Side-chain swaps in a minibinder against a PAAR protein

The target is a zinc-binding Pro-Ala-Ala-Arg (PAAR) domain-containing protein from Enterobacterales.

Target sequence: MRCLITQGCPTSTGGKVLQGMVSVSIKGLPVTVLGMQASCAACKGVGAIVASGPRFVSIKGTLVALEGDIVSCACPRGSNVVLPQIVTVQAL

Starting binder: SPNAYELRPIKLPAGANIILMINKKRAVGYLALPKGLSKKDKKKIKKKARKDLKKIFKEFGLSAKKMIKLVEKAVDAGKENARLEVQ

The predicted pose of the binder on its target:
């Protein structure tokens, strides 16, 4: 099972997740959904978080971001992925 | 998808919360409790959880009875993190 992603989560290239749903928080950290942005320290840019593999949980009709999802920045696809900061809540 | 779930937060007194993943057939709750809850705080948490779980489960056509029982047991035990599942 894969951890949920929240605003402020690190990415594998030294970036961070920039957004989350203000109405849905875990330990004060807004939960992130697909299409929200993360930064990349390698390319100095930003990109949308896109799905890597299936998921079955949504918030208001938008699927959640999960650990290992791809940041669509200027780096080669798959090199920048989101990593969790809260590990006690996993998506089904 | 027949296995799709909606994520719903439940804010509870004394800094406790539940993250609920629910559809028309099943639910999973992730309960988080701070350390050192008093009996008074546990009572307030259980009261609010019962109210909010009934409302959300009714929206999905499910009985909240089993989830309420699991939550109340975990709160009484002071479990800081509990994953609670009903079908």
């Amino acid at each position: 099972m894969r951890c949920l992603i929240t605003q402020g989560c690190p990415t594998s290239t030294g970036g961070k997740v920039l957004q989350g749903m203000v109405s849905v928080s875990i330990k004060g950290l807004p939960v992130t959904v697909l299409g929200m942005q993360a930064s990349c320290a390698a390319c100095k840019g930003v990109g949308a978080i896109v799905a890597s593999g299936p998921r079955f949980v949504s918030i208001k009709g938008t699927l959640v971001a999960l650990e290992g999802d791809i940041v669509s920045c200027a780096c080669p696809r798959g090199s920048n992925v989101v990593l969790p900061q809260i590990v006690t809540v996993q998506a089904l | 998808s027949p296995n799709a779930y909606e994520l719903r937060p439940i804010k509870l007194p004394a800094g406790a919360n539940i993250i609920l993943m629910i559809n028309k057939k099943r639910a999973v709750g992730y309960l988080a409790l701070p350390k050192g809850l008093s009996k008074k705080d546990k009572k307030k948490i259980k009261k609010k959880a019962r109210k909010d779980l009934k409302k959300i489960f009714k929206e999905f056509g499910l009985s909240a009875k089993k989830m309420i029982k699991l939550v109340e047991k975990a709160v009484d035990a002071g479990k800081e993190n509990a994953r609670l599942e009903v079908q």

All structures and changes in binding described here are computed predictions, not measurements.

1. With E6->W, predicted binding comes out far weaker than for the parent, the best design so far and here the starting binder. E6, in the binder's first strand, hydrogen-bonds to the backbone of target K60. The variant cannot be placed reliably on the target, so its contacts offer no explanation, though a bulky ring may suit this site poorly. E6 stays.

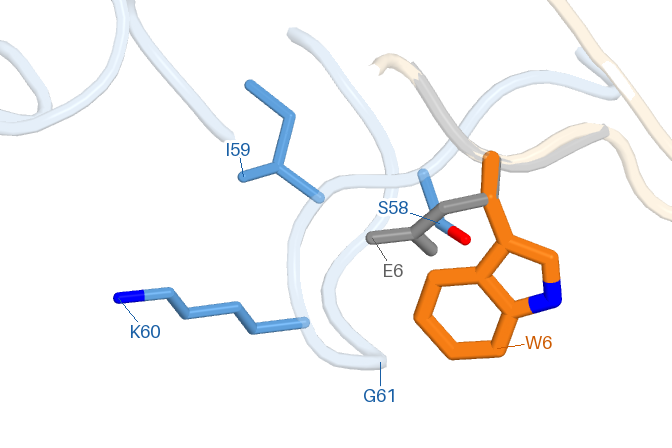
E6->W laid onto the parent's pose near target S58, I59 and K60, with the old side chain gray, the new one orange and target residues blue. The close-ups each come from a single predicted structure, whose polar contacts are dashed; only those that persist from model to model count as bonds in the text.

2. In the P9->H + I19->N + Y30->Q variant, the binder's modelled hold is far weaker. In the parent, these positions rest against target V24, I26 and V89 respectively, and Y30 also hydrogen-bonds to the backbone of target Q90. The variant finds no dependable placement. Polar replacements probably match these hydrophobic partners poorly, but no single swap can be blamed, and all are dropped.

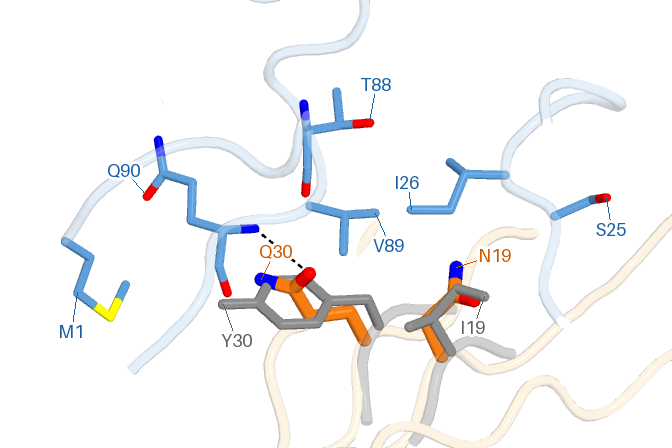
Y30->Q and I19->N with target I26, V89 and Q90.

3. N81->D yields a binder predicted to grip more firmly than the parent. This fourth-strand position keeps its contact with target T88, and its new negative charge forms a salt bridge with target K27, the likely source of the gain. Binder L7, M21 and Y30 also pick up contacts with target I59, L4 and T88 respectively. This variant becomes the parent.

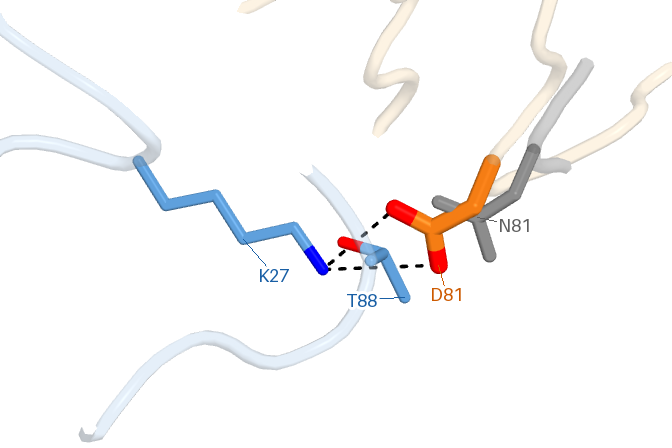
N81->D with target K27 and T88.

4. Introducing Y5->F + R83->A lowers the computed affinity. In its loop, binder F5 keeps the main-chain hydrogen bonds to target F56 and S58 and touches target V57 as well as L92. Binder R83 only grazes target M1 and L92, and alanine makes no lasting contact. These small changes do not explain the loss, and the parent stands.

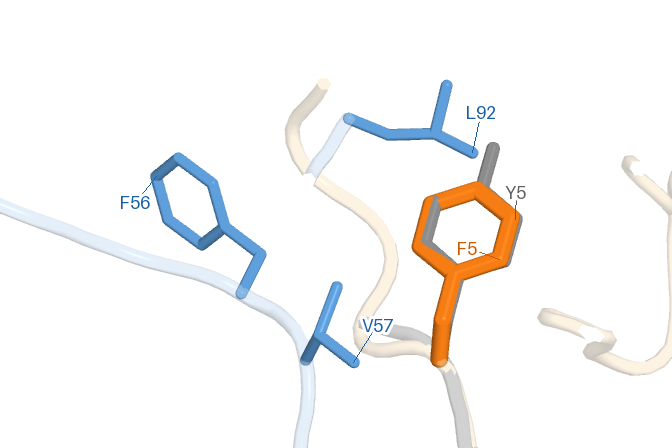
Y5->F with target F56, V57 and L92.

5. With Y5->H + D81->E, binding is predicted to be far weaker. The binder shifts: H5 pairs with the backbone of target S23 instead of F56 and S58, and E81 lies against target F56, without the salt bridge to target K27. Binder M21 and V28 both leave target L92. The altered alignment probably accounts for the loss, though either swap could cause it. Neither is kept.

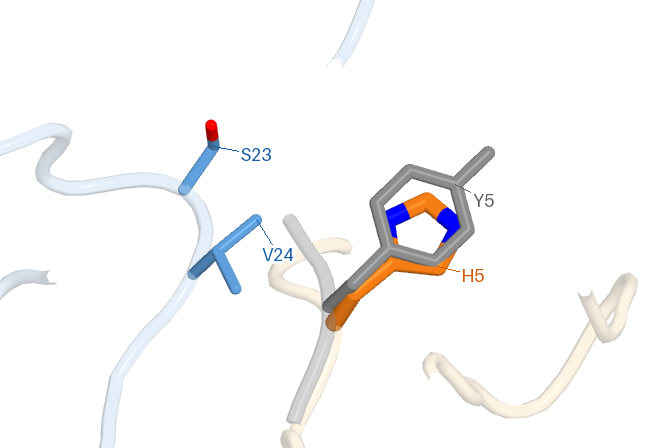
Y5->H near target S23 and V24, with the parent laid onto the variant's pose.

6. In the A4->G + Y5->F + L7->S variant, the expected hold is far weaker. In the parent, A4 skims target F56, Y5 and L7 pair with the target's backbone, and L7 nestles against target V57 and I59. The variant's placement is uncertain. Serine gives up hydrophobic surface and glycine may loosen the loop, but the effects cannot be separated. The parent is retained.

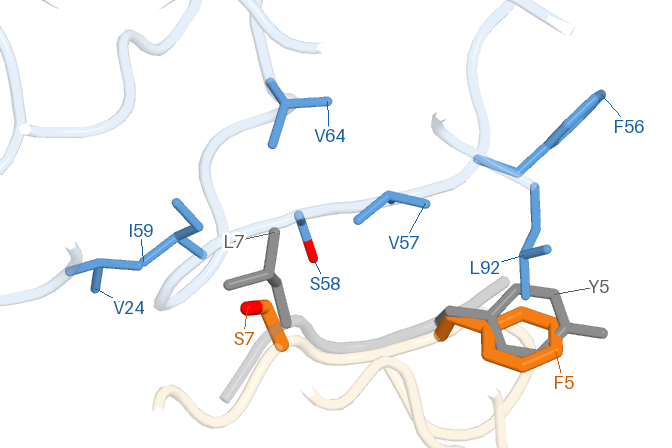
L7->S and Y5->F laid onto the parent's pose near target F56, V57, S58 and I59.

7. Y30->Q alone yields a binder modelled to grip far less firmly. From the third strand, glutamine still touches target V89 but loses tyrosine's contact with target T88 and its hydrogen bond to the backbone of target Q90. Binder R83 now bonds to that backbone, apparently without compensating. Position 30 may need a backbone bond of its own, and the swap is discarded.

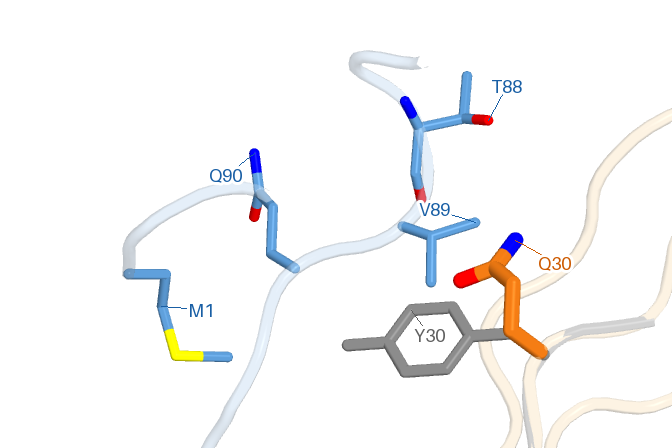
Y30->Q with target T88, V89 and Q90.

8. Introducing S1->I + I19->S + V28->Y sharply decreases the predicted affinity. Binder I1 settles against target F56 and L63, and binder Y28 adds contact with target M1 and a hydrogen bond to the backbone of target L92. However, position 19 leaves target I26 for V89, binder L7 loses target V57, and binder M21 loses target L4 and A91. The lost hydrophobic packing plausibly outweighs the additions. None of the swaps is kept.

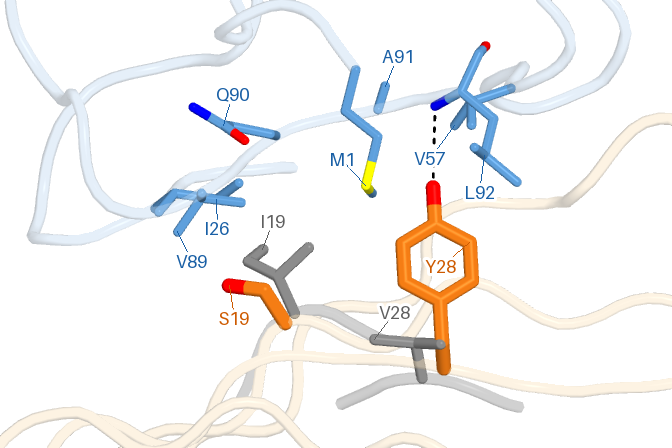
V28->Y and I19->S with target M1, I26, V89 and L92.

9. With D81->S, computed binding comes out weaker. Short, neutral serine keeps neither the salt bridge to target K27 nor the contact with target T88, and binder A32 also parts from that lysine. This supports the inference that aspartate's charge matters here, and D81 stays.

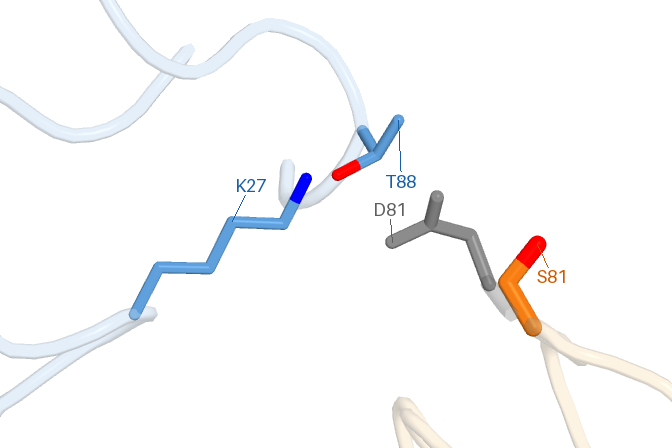
D81->S with target K27 and T88.

10. In the E6->Y + P9->I + A32->E variant, the predicted hold is weaker. Each new residue does much as the old one does: Y6 brushes target S58, I9 meets target V24, and E32 lies against target K27 without a salt bridge. Binder L7 loses target I59 while binder Y5 gains target V57, so the contacts give no clear cause. The parent stands.

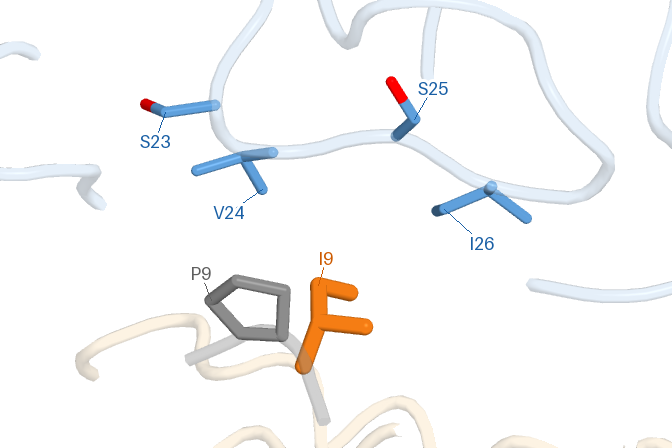
P9->I with target S23, V24, S25 and I26.

11. N17->E + I19->L yields a binder expected to grip more firmly. In the second strand, N17 only skims target S25, I26 and K27, whereas E17 hydrogen-bonds to the backbone of target K27. Binder L19 preserves the hydrophobic contact with target I26, and binder L7 gains target V24, although binder A32 leaves target K27. The new bond, a better fit of leucine, or both may help. Both swaps pass into the new parent.

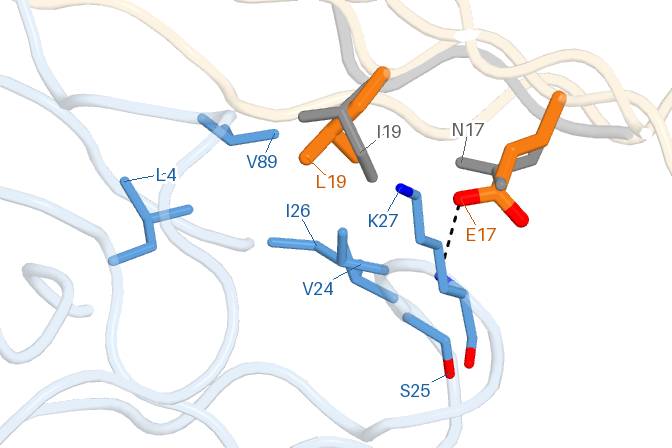
I19->L and N17->E with target V24, S25, I26 and K27.

12. Introducing M21->Y greatly decreases the modelled affinity. From the second strand, methionine touches target L4, V57, A91 and L92. Tyrosine trades target L4 for V89 and hydrogen-bonds to the backbone of target Q90, but binder L7 loses target V57. The rigid ring may crowd a space that accommodates a flexible chain, and the swap is dropped.

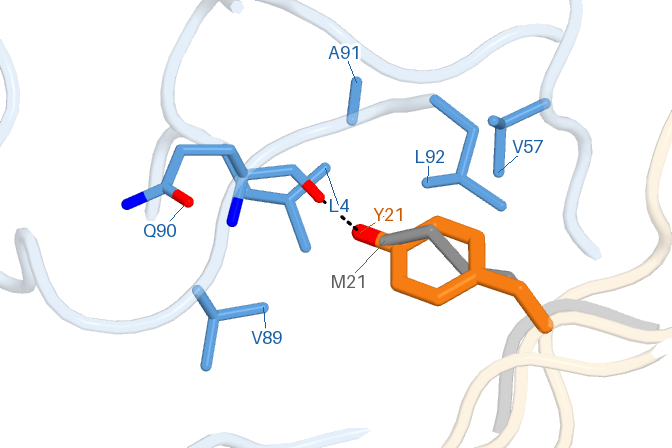
M21->Y with target L4, V57 and V89 through L92.

13. With Y5->F + M21->Q + Y30->N, predicted binding comes out stronger. Binder F5 keeps tyrosine's contacts. Binder Q21 gives up target L4 and V57 but stays against target A91 and L92, and hydrogen-bonds to the backbone of target Q90 and L92. Binder N30 still touches target V89 and bonds to the backbone of target T88 instead of Q90, which binder R83 now engages.  Amides can both donate and accept hydrogen bonds, so they probably suit this stretch of main chain, though no swap can be credited alone. All three enter the parent.

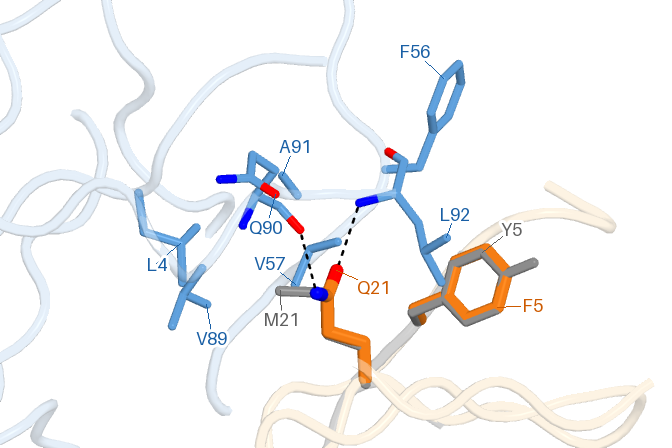
M21->Q and Y5->F with target F56, V57, Q90, A91 and L92.

14. In the L7->Y variant, the computed hold is far weaker. The first-strand leucine sits among target L4, V24, V31, V57 and I59. Tyrosine keeps the main-chain pairing with target S58 and adds a hydrogen bond to the backbone of target S25, but loses target V57. Its larger, polar-tipped ring probably fits this aliphatic cluster poorly. L7 stays.

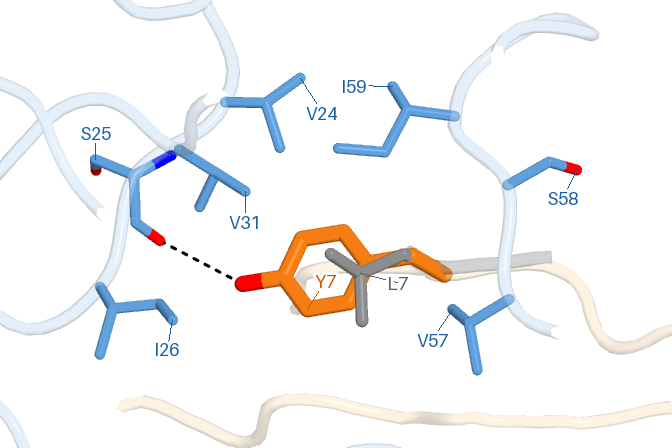
L7->Y with target V24, S25, V31, V57 and I59.

15. L19->E yields a binder predicted to grip far less firmly. Leucine covers target I26, whereas the variant has no trustworthy bound arrangement. Burying a charge against isoleucine is likely costly, in keeping with the losses in variants carrying asparagine or serine here. L19 stays.

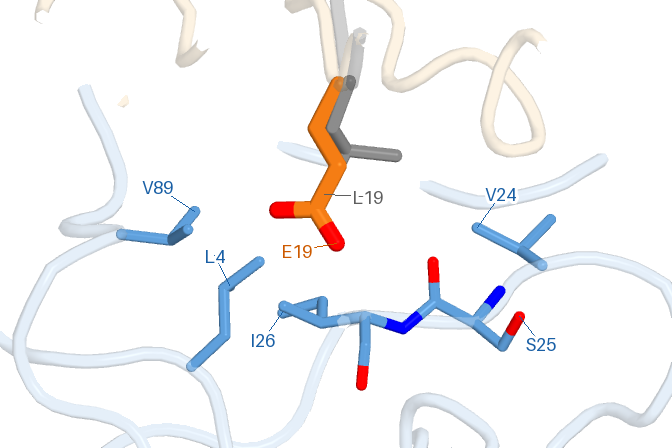
L19->E laid onto the parent's pose near target L4, I26 and V89.

16. Introducing F5->L leaves the expected affinity about unchanged. Leucine keeps the main-chain bonds to target F56 and S58 and the packing against target V57 and L92, although binder Q21 no longer rests on target L92. An aromatic ring therefore seems dispensable at position 5. With no clear gain, the parent keeps F5.

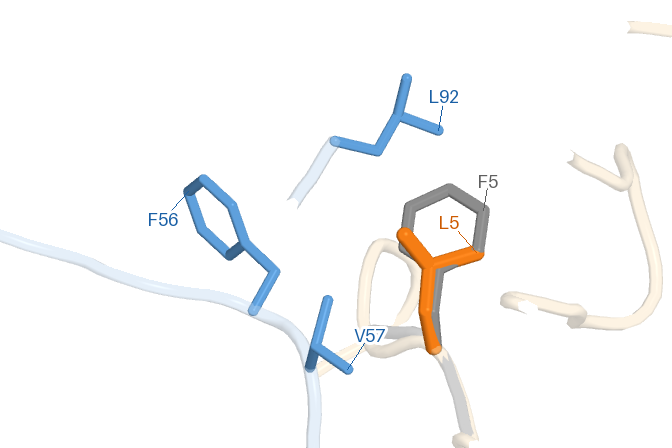
F5->L with target F56, V57 and L92.

The best design is variant 13, which carries Y5->F + N17->E + I19->L + M21->Q + Y30->N + N81->D. Its interface is modelled with confidence, and it is predicted to bind far more strongly than the starting binder.

Final binder: SPNAFELRPIKLPAGAEILLQINKKRAVGNLALPKGLSKKDKKKIKKKARKDLKKIFKEFGLSAKKMIKLVEKAVDAGKEDARLEVQ

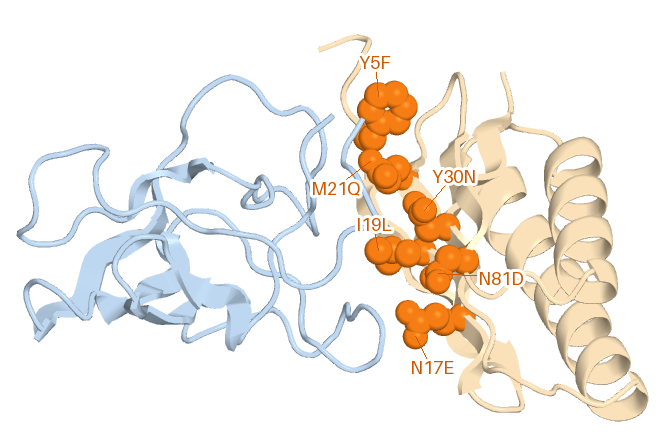
The final complex, with the target pale blue, the binder pale orange and side chains that differ from the start as orange spheres.

The predictions favor a binder that pairs its main chain with target F56 and S58 through positions 5 and 7, and covers the nearby hydrophobic surface. Phenylalanine or leucine serves at binder position 5, leucine at 7 fills the cluster around target V57, and an aliphatic side chain at 19 covers target I26. Binder P9 and V28 add contacts with target V24 and L92.

Around this core, the predictions favor polar side chains. Aspartate at binder position 81, opposite target K27, is the only gain shown by a single swap. Binder E17 reaches the backbone of target K27, and binder Q21, N30 and R83 bond to the target's backbone from T88 to L92, although their support comes from combined swaps. The predictions disfavor tryptophan at binder position 6, tyrosine at 7 or 21, polar or charged residues at 19, glutamine at 30 and serine at 81. An added hydrogen bond does not appear to repay a bulky ring that disturbs the packing of binder L7.